# Binding a helix and a strand edge on a recombinase family protein

An exposed strand edge beside a helix poses a mixed chemical problem. The strand offers backbone hydrogen bonds that demand precise alignment, while the helix presents hydrophobic side chains among charged ones. Here an antibody Fv meets such a site on a recombinase family protein from Eubacteriales. All structures and binding effects below are model predictions, not experimental findings.

Target: MEQRRGAWIYCAIDAPDDTHDTLKEQFKQLIDYADQMELEVVGSSSDVGAKPLWERNGFRQFVNQVQKGSVKVLLIMNRNCLSRSSMQLARVQILQESHGVRVYSPMEGEIGFSH

Starting Fv: VH: QVQLVQSGAEVKKPGSSVKVSCKASGGSLFRSIVSWVRQAPGQGLEWMGWILQFYDYTNYAQKFQGRVIITADESSNTAYMELNSLKSEDTAVYYCAKSNSNSGGGGFFNLINGFAIWGQGTMVTVSS VL: DIVLTQTPLSLPVSLGDQASISCRSSQSLSPEYVMNSLHWYLQKPGQSPKLLIYKVSNRFSGVPDRFSGSGSGTDFTLKISRVEAEDLGVYFCSQVNSTPPTTFGAGTKLELK

Predicted starting complex, target first:
């Protein structure tokens, strides 16, 4: 019997607010993507604004769920929803390696940070 | 404390439509997951669909797809369920229910929580 | 769809008795992957359902500690250590998924002998 992996939908934009409904469009695409991948979506969080990744409330909620063992998959629209900073992405790689978390995007497929 | 108050009982003829309202007080439905659940007389509970207005997202049980429309209005803090092409087997009490979600501001939602807050129910009777 | 089978369908008790209600799911609700999505409700006559236990074993706010939930995989149990008159009614288990449908058990009526 197949057991579905627990997934988290993370929506993010650099703009200080979502006047163009971009977060809504991300959520709709990501929940459809999760269904196609046969994932169980446990929860969702979102952030606005260009804060460092680990200062974002929505991203920290995802991290909390990973640490509880509830979530093994992160769904994002693309890598830029996380960070353009190699230093911040290196911290994501550590999280990924230490908890077995995988990151997927409908635009990019599986996103890897390991060497 | 959040409370959900539903519109009053309705008697309908087969083939007509019904629209049940669910008004919240003490908290915002915009940042809530609202489900609709019905219970035919002497029967169990049947989930119909849900709305998450923050993401403008609805999802329906396959049985009701094409007949049910779930909407919400942020300004009146009210959710609605419309069921079209009514049949006698649609006679039931219709409930709105709000999931127990963690508040974290913005867009934080737990999608697998139970239904913490229920409306009082709306009896819809479909008879010729 | 995940089918939830409750036993017994009727449970006659005397006040002060211990009561135990079973819910069996057609698919595993493993805590490791799809976290504890099983919940319990009480519906008293003429009232809406009320949440008692969420995520298998967590008592909802205001629920007395005489209620406890347990289980894993396909087998889940609700226990009432000492039944009081306010506990009478129909108990439903349910499971919630991100993809439809959410499903409910058929219910267990807790009633006086």
């Amino acid at each position: 019997m197949e057991q579905r992996r627990g997934a988290w939908i993370y929506c993010a934009i650099d703009a200080p607010d979502d006047t163009h409904d971009t977060l809504k469009e991300q959520f709709k695409q990501l929940i459809d993507y999760a269904d196609q991948m046969e994932l169980e979506v446990v929860g969702s969080s979102s952030d606005v604004g260009a804060k460092p990744l680990w200062e974002r409330n929505g991203f920290r909620q995802f991290v909390n769920q990973v640490q509880k063992g509830s979530v093994k998959v992160l769904l994002i629209m693309n890598r830029n929803c996380l960070s353009r900073s190699s230093m911040q992405l290196a911290r994501v790689q550590i999280l990924q390696e230490s908890h077995g978390v995988r990151v997927y995007s409908p635009m990019e497929g599986e996103i890897g940070f390991s060497h | 404390q959040v409370q959900l108050v539903q519109s009053g009982a309705e008697v309908k003829k087969p083939g007509s439509s019904v629209k049940v309202s669910c008004k919240a007080s003490g908290g915002s439905l915009f940042r809530s997951i609202v489900s609709w659940v019905r219970q035919a007389p002497g029967q169990g509970l049947e989930w119909m669909g849900w709305i998450l207005q923050f993401y403008d997202y609805t999802n329906y049980a396959q049985k009701f797809q094409g007949r049910v429309i779930i909407t919400a209005d942020e300004s009146s803090n009210t959710a609605y369920m419309e069921l079209n092409s009514l049949k006698s087997e649609d006679t039931a009490v219709y409930y709105c229910a709000k999931s127990n979600s963690n508040s974290g501001g913005g867009g934080f939602f737990n999608l697998i929580n139970g239904f913490a807050i229920w409306g009082q129910g709306t009896m819809v009777t479909v008879s010729s | 769809d995940i089918v939830l089978t409750q036993t017994p369908l009727s449970l006659p008790v005397s006040l002060g008795d211990q009561a135990s209600i079973s819910c069996r799911s057609s698919q595993s609700l493993s805590p490791e992957y799809v976290m504890n999505s099983l919940h319990w409700y009480l519906q008293k006559p003429g009232q809406s359902p009320k949440l008692l236990i969420y995520k298998v074993s967590n008592r909802f706010s205001g629920v007395p500690d005489r209620f406890s939930g347990s289980g894993s995989g396909t087998d889940f149990t609700l226990k009432i250590s000492r039944v009081e008159a306010e506990d009478l009614g129909v108990y439903f288990c349910s499971q919630v998924n991100s993809t439809p449908p959410t499903t409910f058990g058929a219910g267990t009526k807790l009633e006086l002998k």

HC and LC mark the binder's heavy and light chains, and residues without a chain label belong to the target. Numbering is sequential along each chain and follows no antibody scheme.

At the start, CDR-H2 lies against the helix bearing L23, F27 and I31. CDR-H3 pairs with the strand at V42 and S44, and the light chain reaches toward R4, D35 and E40. Each mutant is built on, and compared with, the best design so far, called the incumbent.

## The light-chain rim and the W8 patch

The first mutant combines LC E32G and LC P100K. The original glutamate only grazes target G69, and the proline has no steady partner. This binder is predicted to bind more strongly than the starting design. LC K100 forms a salt bridge with D35, while LC G32 brushes S70 and LC V34 leaves E40. The new charge pair is a plausible cause, though neither substitution is tested alone. Both carry forward.

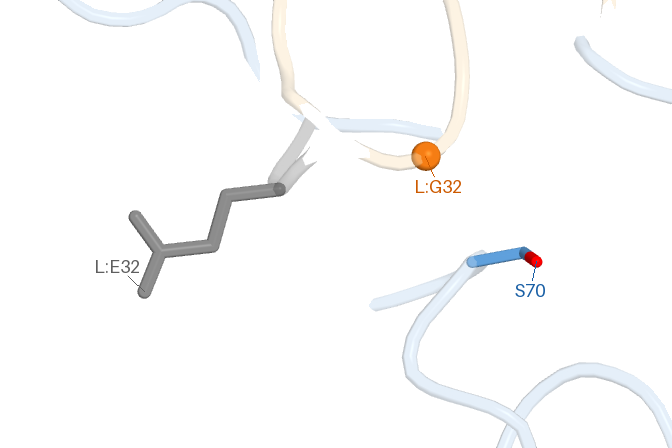
LC E32G near target S70, with the old binder laid onto the new pose, the old side chain gray, the new residue orange and the target blue. Each close-up shows one of several predicted models, with close polar atoms joined by dashes; a bond that most other predictions lack is treated as absent in the text.

HC F108Y alters a ring resting on W8 and Q61, and LC S98A removes a hydroxyl bonded to the V41 backbone. The modelled complex is tighter than the incumbent's. HC Y108 keeps both partners, and LC A98 still touches V41. LC S30 and LC Y33 gain hydrogen bonds to the backbones of R4 and V41 respectively, while HC Y55 loses one to S44. Better seating of CDR-L1 may explain the gain. This mutant becomes the incumbent.

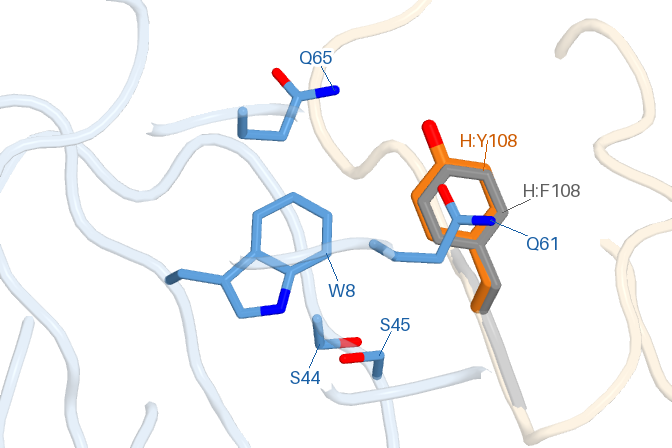
HC F108Y with target W8, S44, S45, Q61 and Q65.

## The helix face around I31

HC W50E and LC T99E replace two residues that lie against I31, the threonine also touching D35. Together they are expected to weaken the complex greatly. No reliable pose emerges, so the explanation rests on chemistry alone: carboxylates probably suit neither hydrophobic I31 nor acidic D35.

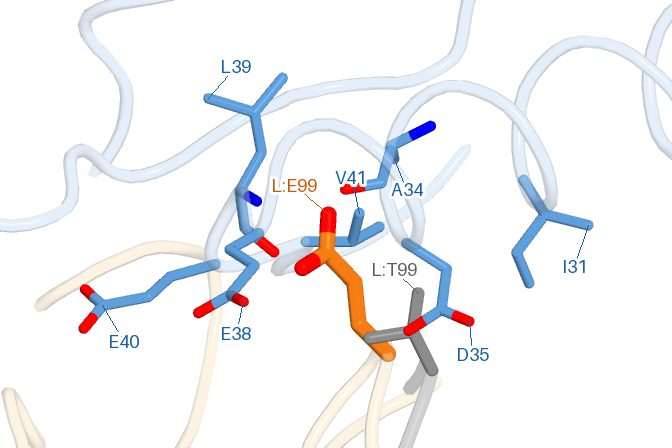
LC T99E laid onto the incumbent's pose, near target I31, D35, E38 and E40.

Next come HC Y57V, at a tyrosine covering F27 and I31, and HC I112Y, at an isoleucine against V42. Predicted binding deteriorates sharply. HC V57 touches F27 and K28 but misses I31, and HC Y112 stays on V42. The pose shifts, parting HC Y55 from L23 and HC L111 from F27, although other contacts form. Reduced helix coverage, added bulk at the strand, or both may be responsible.

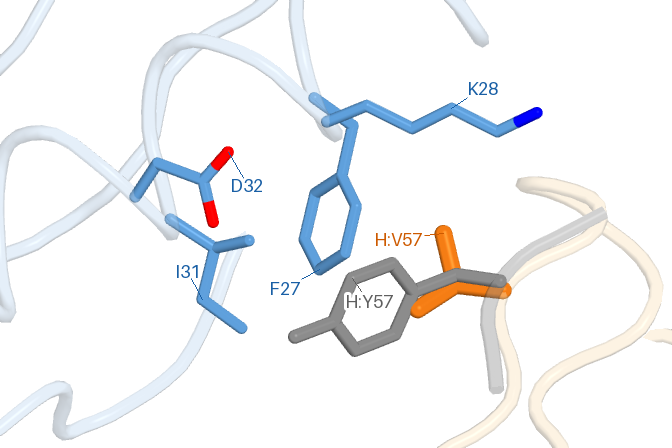
HC Y57V with target F27, K28, I31 and D32.

## The strand at V42 and its neighbors

HC L111Y enlarges a leucine that touches F27 and G43 and pairs with the V42 backbone. It comes with LC S30N, at a serine hydrogen-bonded to R4 and E40. This binder is computed to bind about as strongly as the incumbent, which stays. HC Y111 keeps the pairing and adds packing and a hydrogen bond to S44. However, LC N30 touches only Q3, and LC Y33 releases V41 and V42. Gains and losses may cancel.

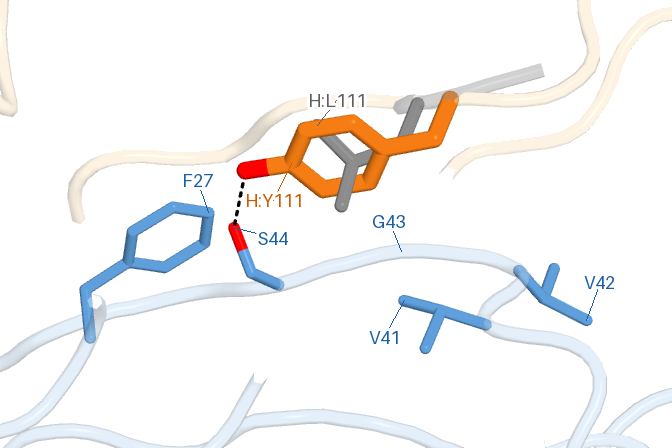
HC L111Y with target F27 and V41 through S44.

HC I112W puts a large ring at the V42 contact, and LC Q27Y replaces a glutamine that skims R4. The predicted complex is far less tight. HC W112 still meets V42, and LC Y27 lies against R4 and hydrogen-bonds to it. Yet HC L111 loses F27, and LC S30 loses its bonds to E40. Tryptophan may be too bulky to fit without disturbing its neighbors.

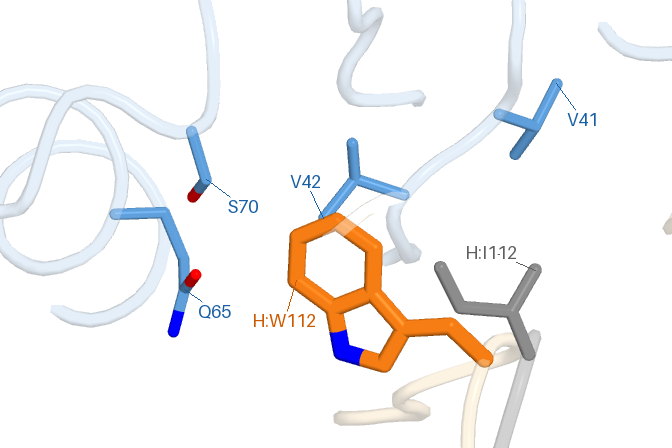
HC I112W with target V41, V42, Q65 and S70.

HC Y57R exchanges the ring on F27 and I31 for a cation, while HC G106N replaces a glycine paired with the S46 backbone. These substitutions are expected to weaken the complex severely. HC R57 retains both helix contacts and adds a salt bridge to D32, but HC N106 scarcely reaches S46 and LC Y33 leaves V42. An exposed charge pair may be poor compensation for aromatic packing, though the glycine substitution could also contribute.

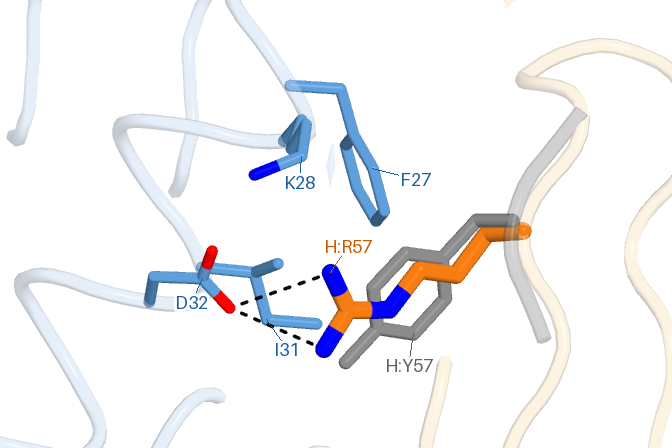
HC Y57R with target F27, K28, I31 and D32.

HC L111F changes the leucine over F27 and G43, and LC T99S trims the threonine on I31 and D35. Modelled binding deteriorates. HC F111 spreads along the strand, but LC S99 no longer reaches I31. HC Y55 and LC S30 lose hydrogen bonds, and LC K100 sits near the like-charged R4. These costs seem to outweigh the broader strand contact.

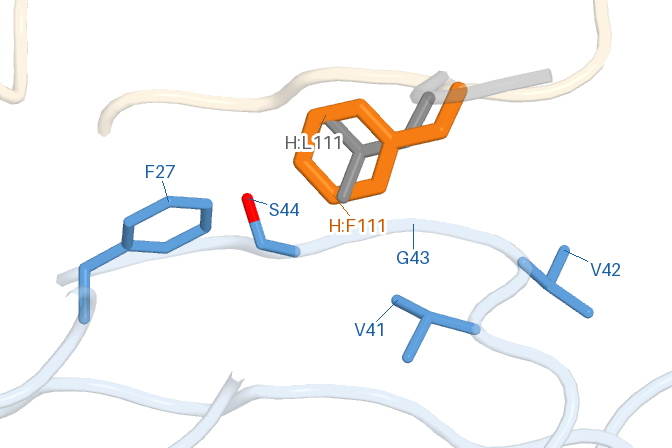
HC L111F with target F27 and V41 through S44.

HC Y57L offers F27 and I31 an aliphatic side chain in place of their ring, and LC S30H replaces the serine bonded to R4 and E40. This binder is predicted to bind far more weakly. Its placement is too uncertain for contacts to explain why. Alongside the valine mutant, it suggests that hydrophobicity alone may not suffice at HC 57.

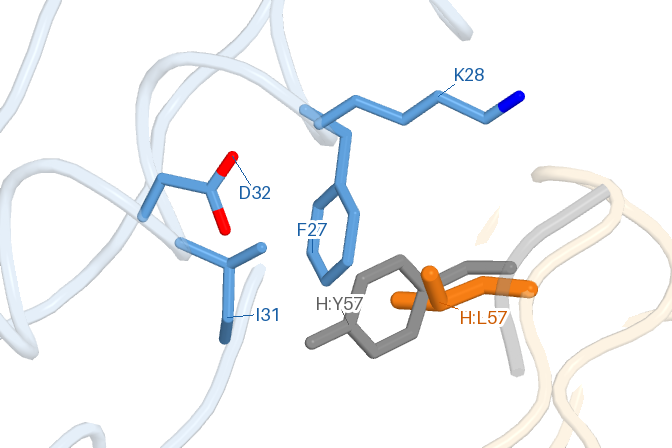
HC Y57L with target F27, K28, I31 and D32.

## CDR-H3 near S46

HC G106H replaces the glycine paired with S46, and LC Q27W replaces the glutamine at the fringe of R4. The modelled complex is about as tight as the incumbent's, and neither substitution is kept. HC H106 has no stable contact, but HC G107 takes over the S46 bond, and LC W27 rests on R4. The glycine-rich loop appears able to adjust. Tolerance of a ring at LC 27 also points toward HC I112W as the likelier liability in the earlier pair.

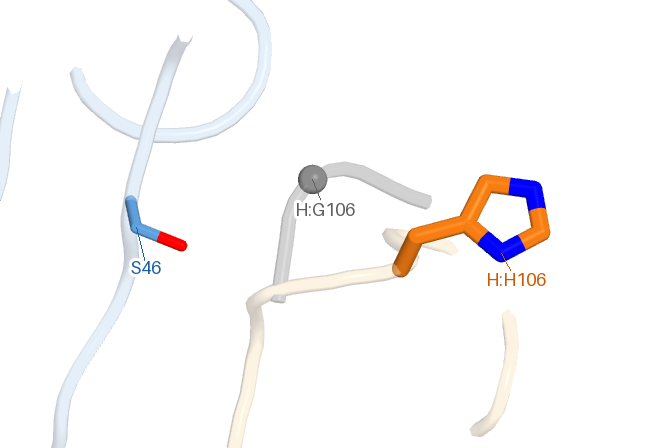
HC G106H with target S46.

HC L52M changes a leucine just within reach of F27, while HC Y108N removes the ring on W8 and Q61. The pair is expected to leave binding essentially unchanged, so the incumbent stays. HC M52 settles against F27, and HC N108 makes only glancing contacts. HC G106, HC L111 and LC S30 each lose an interaction. Methionine may compensate, or the ring at HC 108 may contribute little.

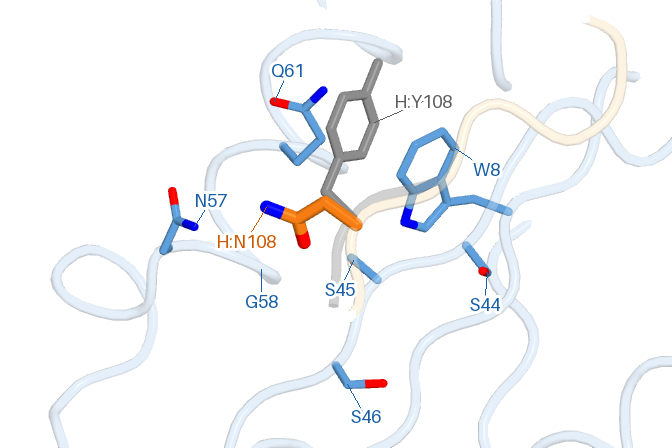
HC Y108N with target W8, S44 through S46, N57, G58 and Q61.

## The helix near L23 and the loop at E40

HC Y55 lies on L23 and F27 and hydrogen-bonds to S46. HC Y55D replaces it, together with HC I112F at the V42 contact. Predicted binding falls steeply, and the model gives no dependable pose. A carboxylate beside hydrophobic side chains is probably costly, and another ring at HC 112 may add to the penalty.

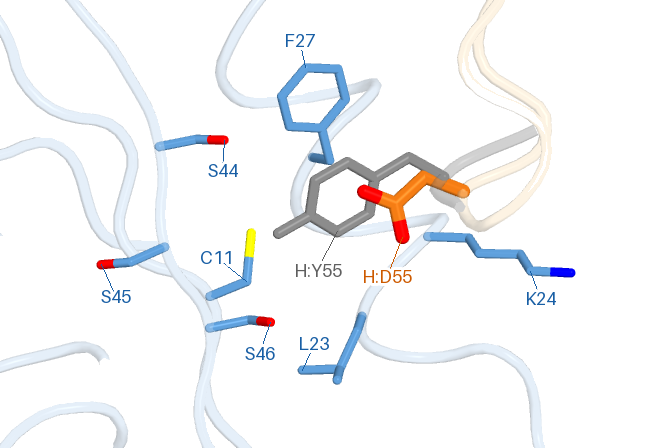
HC Y55D laid onto the incumbent's pose, near target L23, F27, S44 and S46.

HC Y57S shrinks the tyrosine on F27 and I31. LC Y33F removes the hydroxyl from a tyrosine that lies along E40 to V42 and bonds to the V41 backbone. This binder is computed to bind much more weakly. HC S57 keeps only F27, LC F33 merely grazes R4 through G6, and LC S30 loses hydrogen bonds. Both the helix contact and the loop contact seem to suffer.

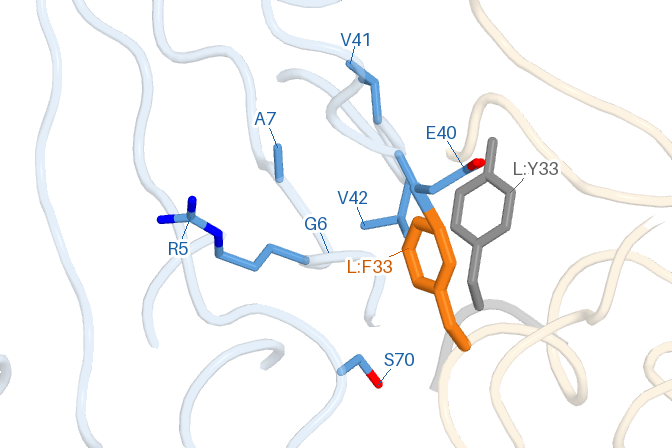
LC Y33F with target R5, G6 and E40 through V42.

HC D56N neutralizes an aspartate that touches K24 and makes a backbone hydrogen bond to K28. HC I112V shortens the side chain on V42. The predicted complex is less tight. Both packing contacts survive, but the K28 bond disappears and CDR-L1 loses contacts with R4 and E40. The two lysines may favor an acidic neighbor, and valine may fill its space less well.

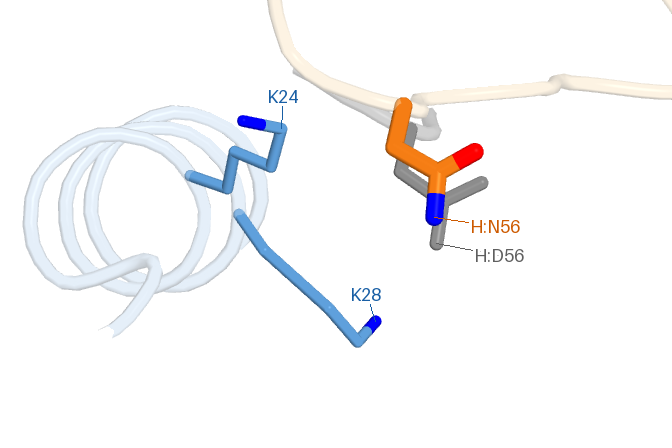
HC D56N with target K24 and K28.

HC Y55I replaces the tyrosine spanning L23, F27 and S46, and LC T99H enlarges the threonine against I31 and D35. They are expected to weaken the complex greatly. Without a trustworthy pose, the cause stays open. Isoleucine lacks tyrosine's reach and hydroxyl, and histidine might crowd the helix.

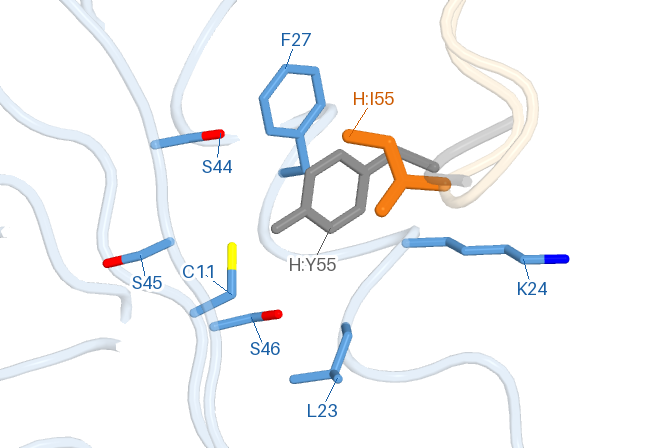
HC Y55I laid onto the incumbent's pose, near target L23, F27, S44 and S46.

HC L111Y returns at the leucine on F27 and G43, now with LC S30P at the serine bonded to R4 and E40. Computed binding holds roughly steady, and the incumbent remains. HC Y111 again bonds to S44. LC P30 touches E40 without hydrogen bonding, and LC Y33 loses E40 and V41. As before, a heavy-chain gain may offset a light-chain loss.

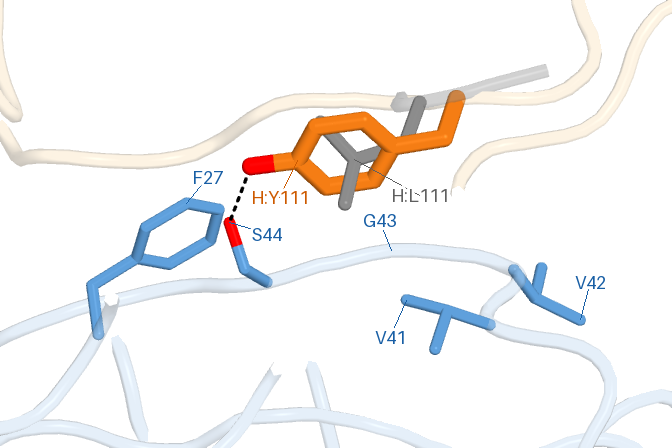
HC L111Y beside target F27, V41, V42, G43 and S44.

HC Y55F removes the hydroxyl that reaches S46, and LC Y33Q replaces the ring along E40 to V42. This binder is predicted to bind more weakly. HC F55 holds L23 and F27 without the hydrogen bond, LC Q33 moves to R5 and K72, and LC S30 loses its bonds to R4 and E40. Either the missing hydroxyl or the rearranged light-chain contacts could account for the decline.

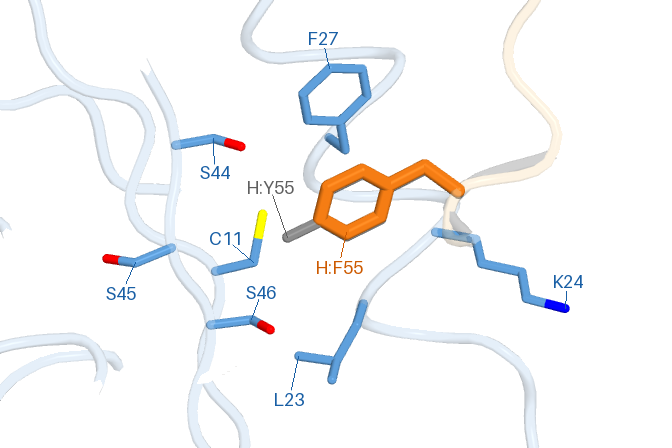
HC Y55F with target L23, F27, S44 and S46.

## The interface as a whole

The best design overall is the second mutant, which carries HC F108Y, LC E32G, LC S98A and LC P100K. It is predicted to bind more strongly than the start, and its interface is modelled with confidence.

Final Fv: VH: QVQLVQSGAEVKKPGSSVKVSCKASGGSLFRSIVSWVRQAPGQGLEWMGWILQFYDYTNYAQKFQGRVIITADESSNTAYMELNSLKSEDTAVYYCAKSNSNSGGGGYFNLINGFAIWGQGTMVTVSS VL: DIVLTQTPLSLPVSLGDQASISCRSSQSLSPGYVMNSLHWYLQKPGQSPKLLIYKVSNRFSGVPDRFSGSGSGTDFTLKISRVEAEDLGVYFCSQVNATKPTTFGAGTKLELK

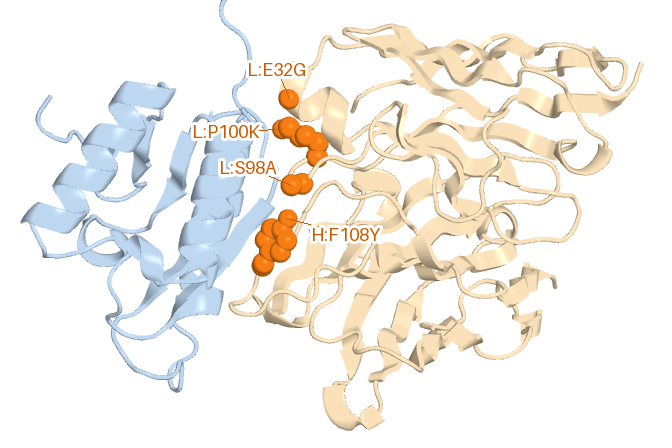
The whole final complex, with the target pale blue, the binder pale orange and side chains that differ from the start as orange spheres.

Because substitutions come in pairs, preferences at single positions are inferences. On the helix, the predictions favor tyrosines at HC 55 and HC 57 to cover L23, F27 and I31, supported by HC W50 and a compact threonine at LC 99. They also favor complementary charges, with HC D56 near K24 and K28, and LC K100 opposite D35.

Along the strand, the favored design pairs its backbone with the target through HC G106, HC F109 and HC L111, and sets a medium-sized aliphatic residue, HC I112, on V42. At the neighboring loops it uses the hydrogen bonds of LC S30 and the ring and hydroxyl of LC Y33. Some variation appears tolerable at HC 52, 106, 108 and 111 and at LC 27, and also at LC 30 when paired with HC L111Y.

The predictions argue against removing either CDR-H2 tyrosine ring, replacing LC Y33, putting an aromatic residue at HC 112, or placing carboxylates against the hydrophobic face of the helix.